The target is a polymerase nucleotidyl transferase domain-containing protein from Actinomycetes.

Target sequence: MSVVTVESEALRDLLRAHRLVIDQLLHRYGATHPRLIGSVSRGDATAASDIDLMVDLLPGHGNPLFRVAGLSEELTEALGHRVDVVTPDLLRENVSLTALRDARPL

Starting minibinder: SEDIRILKVFKKVAIHLRRPMLADDGDVDKLRKKVRKILKREIAAVENKLAKKLLKPLKEFVLGDDEPMNKAQFVEKISDGLNELLAKFKQAN

A model of the two together, with the target as the first chain:
């Protein structure tokens, strides 16, 4: 059985508890396929860790940079914890693949 | 990674620009002045050398000539400019 930090478990629980508002915000920004990445996904988050979320963006729904920026800001407000949203559209492919190695579907 | 660090810088600029762009003030000349001030401040504060270099053309690229435009056109021009600069970095590998 893998050891997951208490902080990682708490942040995963926070995400589950707010799933409805998360889905509403994702829909508002045309974001799909949310995946947890980074330390919370690996289970080694600390008190200082952000929640890192990777999403796909539907085409034709506006400026991708402003969409992930707005989504990051609104999710942070809704959850009361810093959420950093990224998308493969704004990253080089090898960076996206590295981040997705430990990804967990939300 | 370098991409994630650069993206974070661009997102911070976008967040600071989003607030005045969403404001219920239809005066595009006032908005243009606010955007210029924000860009000057935020670009000067950037510590990542590559991100700062990528952002320097934004002031001229986005706020170049004085052709008449409404607020919606101006917002679109700034938004597209930021995204284009980031896309050029992504494609220059």
């Amino acid at each position: 059985m893998s050891v997951v930090t208490v902080e990682s478990e708490a942040l995963r629980d926070l995400l589950r508890a707010h799933r409805l508002v998360i889905d509403q915000l994702l829909h508002r920004y045309g974001a799909t396929h949310p995946r947890l990445i980074g330390s919370v996904s690996r289970g080694d988050a600390t008190a200082a860790s952000d929640i890192d979320l990777m999403v796909d963006l539907l085409p034709g729904h506006g400026n991708p940079l402003f969409r992930v920026a707005g989504l990051s800001e609104e999710l942070t407000e809704a959850l009361g914890h810093r959420v950093d949203v990224v998308t493969p559209d704004l990253l080089r492919e090898n960076v996206s693949l590295t981040a997705l190695r430990d990804a967990r579907p939300l | 990674s370098e991409d994630i660090r650069i993206l974070k810088v661009f997102k911070k600029v976008a967040i600071h620009l989003r607030r005045p762009m969403l404001a219920d003030d239809g005066d595009v000349d006032k908005l243009r002045k606010k955007v210029r001030k924000i860009l000057k401040r935020e670009i000067a504060a950037v510590e990542n050398k590559l991100a700062k270099k990528l952002l320097k053309p934004l002031k001229e690229f986005v706020l170049g000539d004085d052709e008449p435009m409404n607020k919606a056109q101006f917002v679109e021009k700034i938004s597209d400019g930021l995204n284009e600069l980031l896309a050029k970095f992504k494609q220059a590998n």

Every structure and every change in binding described here is a computational prediction, with no measurement to confirm it.

## Isoleucine at position 18

What does R18I do in helix 1 of the starting binder, our first template? It is predicted to be neutral. Arginine hydrogen-bonds to the target's Y29, rests against G70 and forms salt bridges with E73 and E74. Isoleucine trades all this for contact with the target's F66, so nonpolar packing may make up for the lost polar interactions. The template stays as it is.

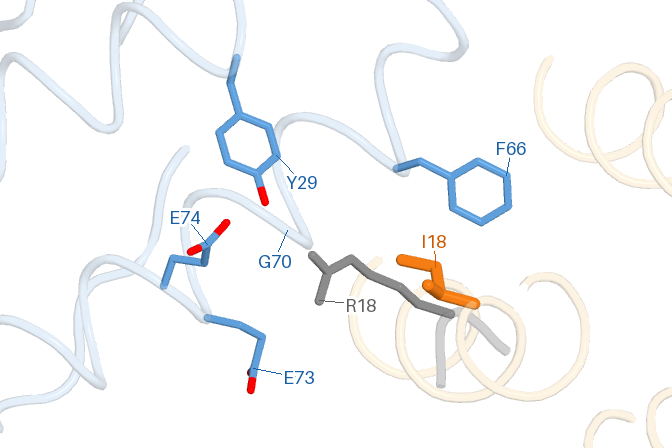
R18I, with the old side chain in gray, the new one in orange, and target residues Y29, F66, G70, E73 and E74 in blue. These views use one predicted model apiece and draw its polar contacts as dashes; the text follows the consensus of the predictions, so the two can differ.

## Nonpolar residues at 19 and 83

How does R19F+N83I fare? This candidate underperforms badly in silico. In the template, R19 on helix 1 pairs with the target's E73, while N83 on helix 4 only grazes target residues N63, P64 and L65. The mutant cannot be placed reliably on the target. Losing the salt bridge may matter, but the two mutations cannot be judged separately.

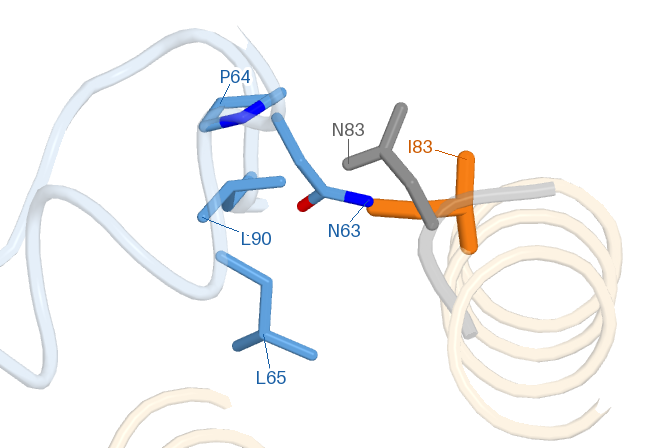
N83I with target residues N63, P64, L65 and L90.

## Two tryptophans in helix 1

What happens with A14W+L17W? The pair is predicted to weaken binding greatly, and yields no trustworthy model of the complex. The binder's small A14 sits against the target's L65 and F66, with L17 at the fringe of F66. Crowding by one or both bulky rings is a plausible cause.

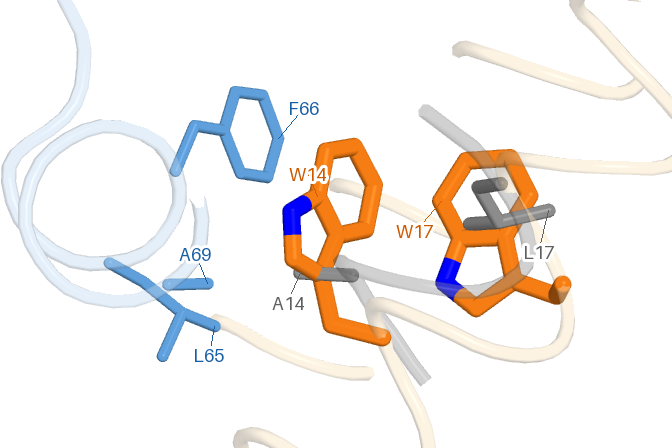
A14W+L17W with target residues L65, F66 and A69.

## Methionine at position 15

Does I15M in helix 1 change anything? The candidate performs about as well as the template in silico and is not kept. Isoleucine touches the target's A69 and E73, whereas the more flexible methionine holds on to E73 alone. The contact with A69 from this position appears dispensable.

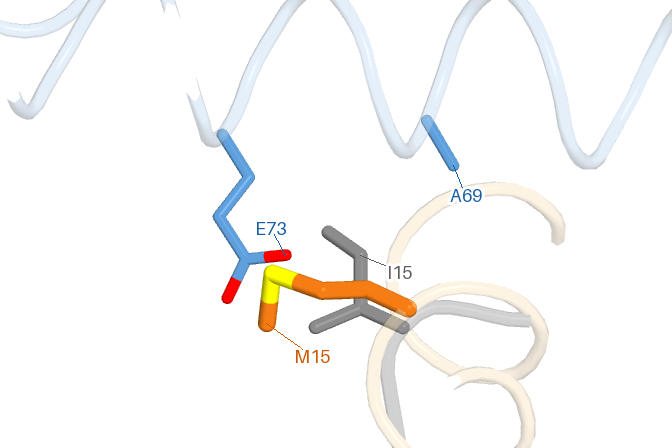
I15M with target residues A69 and E73.

## Positions 1 and 11

What comes of S1R+K11Y? It is predicted to be deleterious. The binder's first residue just brushes the target's V95 either way. On helix 1, K11 lies against the target's V68 and A69, hydrogen-bonds to S72 and the V85 backbone, and pairs with D84. Tyrosine gives up those polar links and settles against target residues L65, V68, V86 and L90. The ring may fit this pocket poorly, though its effect is not isolated.

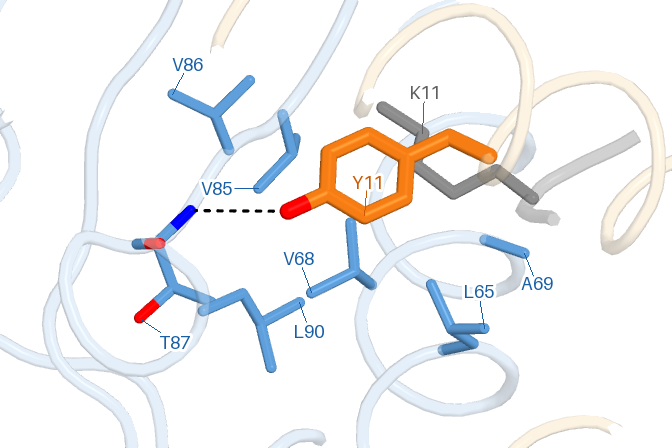
K11Y with target residues including L65, V68, A69, V86 and L90.

## Leucine at position 89

How does the binder respond to F89L, late in helix 4? The mutation is predicted to weaken binding. Both side chains make only glancing contact with the target's R92, so the local picture explains little. Elsewhere, binder residues M21 and L82 lose contact with the target's F66, which hints at an indirect effect on how the helices sit.

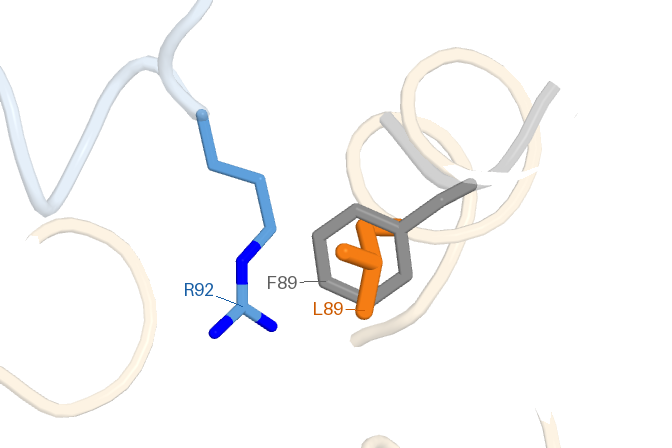
F89L with target residue R92.

## Positions 7 and 93

Where does L7R+N93W land? It underperforms the template by a wide margin in silico. L7 on helix 1 nestles against the target's V86 and L90. Arginine keeps V86 and pairs with the target's D84, but lets go of L90, and the binder's F10 loses the target's L65. At the binder's tail, W93 turns a faint contact with target R92 into packing and a backbone hydrogen bond. The nonpolar losses may outweigh these gains, although either mutation could be responsible.

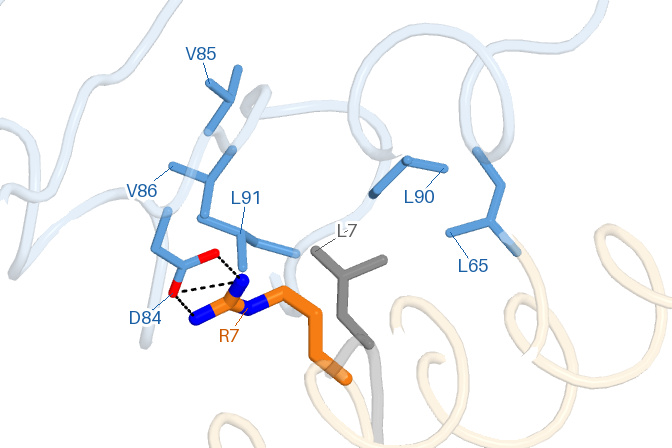
L7R with target residues L65, D84, V85, V86, L90 and L91.

## Positions 21 and 83

What is the effect of M21Y+N83L? The combination is predicted to be deleterious. On helix 4, leucine makes fuller contact with the target's N63 and P64 than asparagine does. On helix 1, however, M21 leans on the target's F66, while tyrosine finds no stable partner. The binder's L82 also leaves F66, so poorer coverage of that ring is a possible explanation.

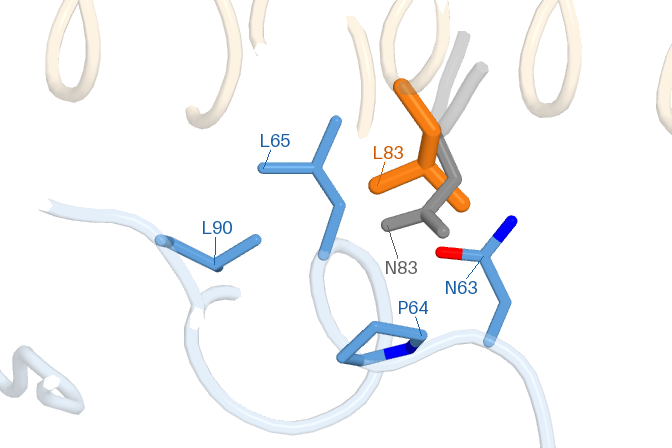
N83L with target residues N63, P64, L65 and L90.

## Positions 3 and 89

How about D3Y+F89G? Weaker binding is predicted. Early in helix 1, D3 forms a salt bridge with the target's R92 and a hydrogen bond to its backbone. Tyrosine lies against target residues L91 and R92 and bonds to the L90 backbone, but cannot pair charges. G89 remains marginal to the interface, although glycine tends to destabilize helices. Either change could carry the cost.

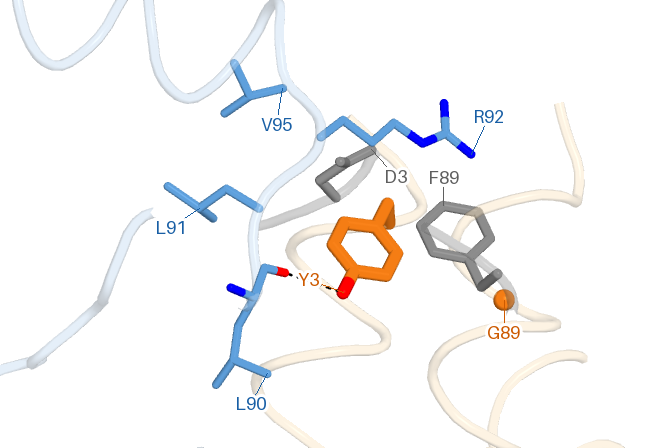
D3Y+F89G with target residues L90, L91, R92 and V95.

## Tryptophan at position 10

What does a larger ring, F10W, do in helix 1? The candidate underperforms in silico. Phenylalanine and tryptophan both press against the target's L65, so the contacts do not explain the difference. The smaller ring may simply fit the space better.

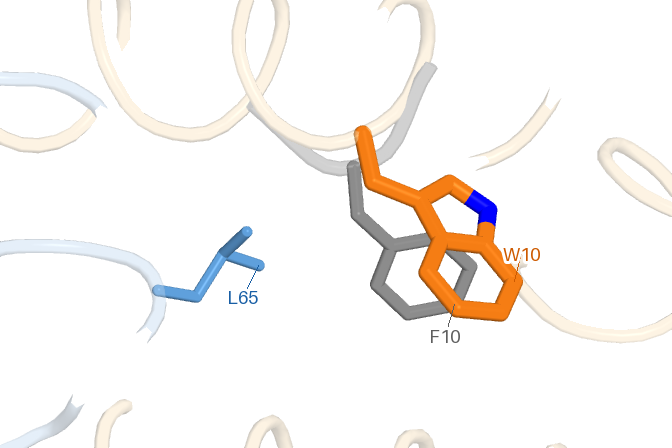
F10W with target residue L65.

## Aspartate at position 83

Does adding a charge to helix 4 with N83D matter? Predicted binding is essentially unchanged. Aspartate converts a light touch into a hydrogen bond with the target's N63, and the binder's S79 gains one too, while its K11 loses contact with target A69. Extra hydrogen bonds need not bring a net gain, and the starting sequence remains the template.

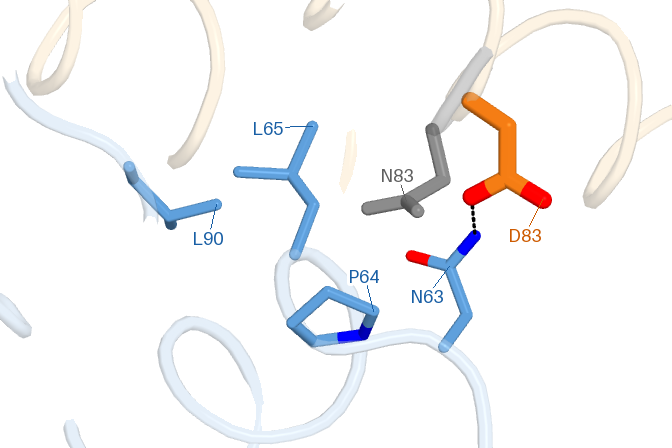
N83D with target residues N63, P64, L65 and L90.

## Positions 3 and 21

What follows from enlarging residues at both ends of helix 1 with D3E+M21W? The pair is predicted to be strongly deleterious. In the template, D3 engages the target's R92 and M21 its F66, but the mutant's placement is too uncertain to read new contacts. Glutamate keeps the charge with a longer reach and tryptophan adds bulk, so either might disturb the fit.

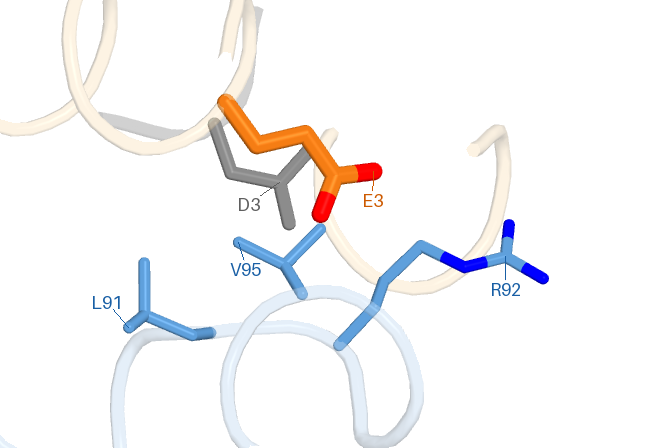
D3E with target residues L91, R92 and V95.

## Phenylalanine at position 17

How does L17F in helix 1 compare? It is predicted to be neutral and is not carried forward. Phenylalanine packs against the target's F66, which leucine hardly reaches. Meanwhile, the binder's S79 gains a hydrogen bond to target N63, and its K8 loses a salt bridge to target D84. These changes may roughly cancel.

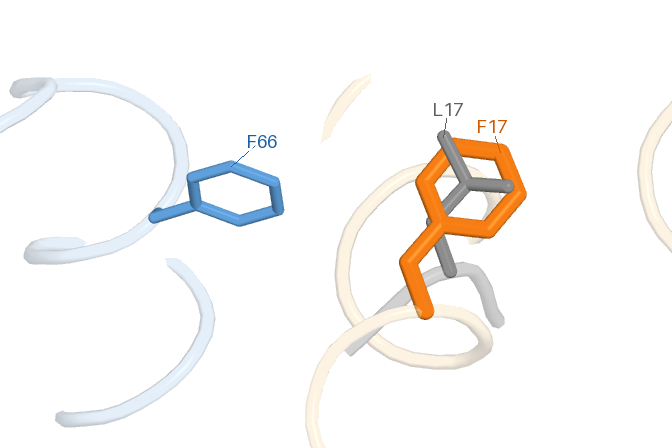
L17F with target residue F66.

## Positions 7 and 11

What does L7Q+K11V do on neighboring turns of helix 1? It is predicted to strengthen binding, and this candidate becomes the template. Glutamine preserves leucine's contacts with the target's V86 and L90 and adds a hydrogen bond to the T87 backbone. Valine drops lysine's polar links but stays against the target's V68 and A69. Nearby, the binder's K8 picks up target D52 and V86, and its I4 meets target L91.

A compact nonpolar residue may suit this pocket because it avoids burying a charge or fitting in a large ring. The two mutations arrive together, so neither can take sole credit.

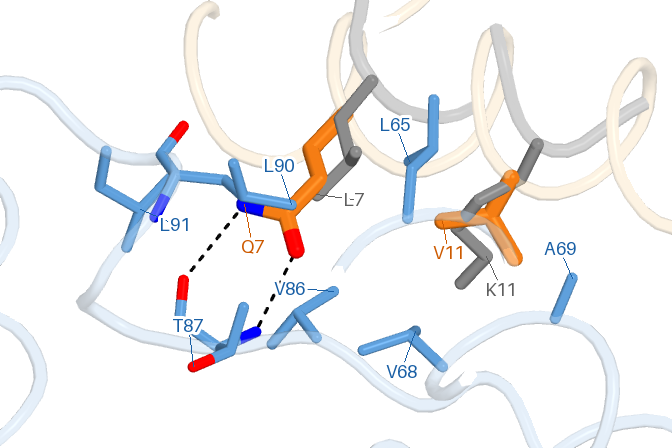
L7Q+K11V with target residues including V68, A69, V86, T87 and L90.

## Isoleucine at position 21

What happens when M21I is added to helix 1? The candidate outperforms the new template in silico and replaces it. Both side chains contact the target's F66, but other contacts shift. The binder's A14 regains target L65 and its D3 bonds to the target's R92 backbone, while its K90 stops packing against target L91 and R92. Isoleucine, stiffer than methionine and smaller than tyrosine or tryptophan, may seat the helix more favorably.

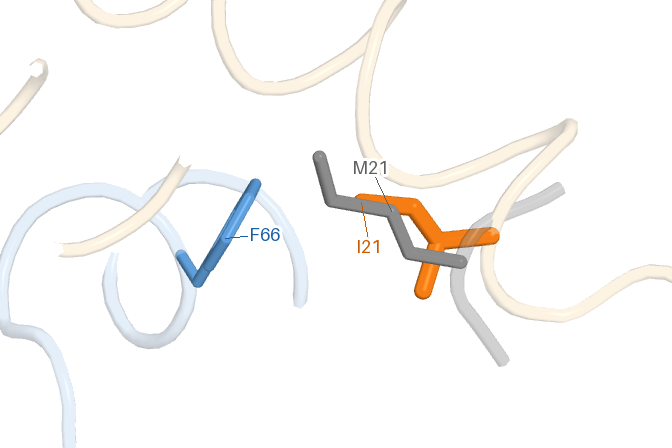
M21I with target residue F66.

## Serine at position 83

How does N83S in helix 4 fare on this template? It is predicted to be deleterious, so asparagine stays. N83 now hydrogen-bonds to the target's N63, and so does serine. However, the binder's S79 loses a hydrogen bond to N63, and its D3 loses packing and a backbone hydrogen bond with target R92. The shorter side chain may keep its bond at the expense of others.

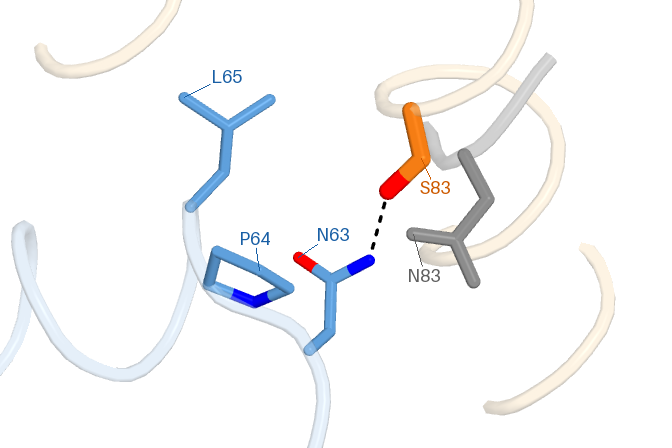
N83S with target residues N63, P64 and L65.

## The resulting design

The best candidate of the series carries L7Q+K11V+M21I. It far outperforms the starting binder in silico, and its interface is modelled with confidence.

Final sequence: SEDIRIQKVFVKVAIHLRRPILADDGDVDKLRKKVRKILKREIAAVENKLAKKLLKPLKEFVLGDDEPMNKAQFVEKISDGLNELLAKFKQAN

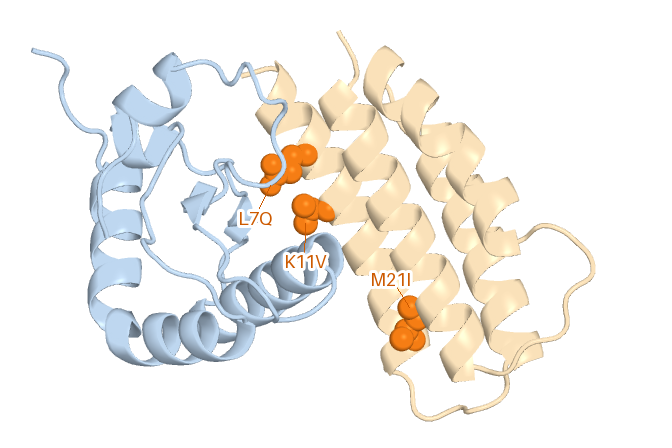
The final complex, with the target in pale blue, the binder in pale orange and the side chains that differ from the start as orange spheres.

## What this target wants from a binder

The predictions favor a closely fitted nonpolar center built from binder helices 1 and 4. The binder's F10, A14, I21, I78, L82 and L86 cover the target's L65 and F66, while its V11 meets target V68 and A69. Compact side chains appear preferable at binder positions 11, 14 and 21, although only 21 is tested alone. At position 7, glutamine, favored together with V11, offers both packing and a hydrogen bond to the target's backbone.

Around that center, the favored design pairs charges: binder D3 with target R92, binder K8 with target D52 and D84, and binder R18 and R19 with target E73. Binder position 83 suits asparagine or aspartate facing the target's N63. There is some latitude along helix 1, where I15M, L17F and R18I are each predicted to be neutral.

The predictions argue against tryptophan at binder position 10, serine at 83 and leucine in place of F89. With less certainty, because the mutations come in pairs, they also discourage aromatic residues at 11, 14, 19 and 21, arginine at 7, nonpolar residues at 83 and replacing D3.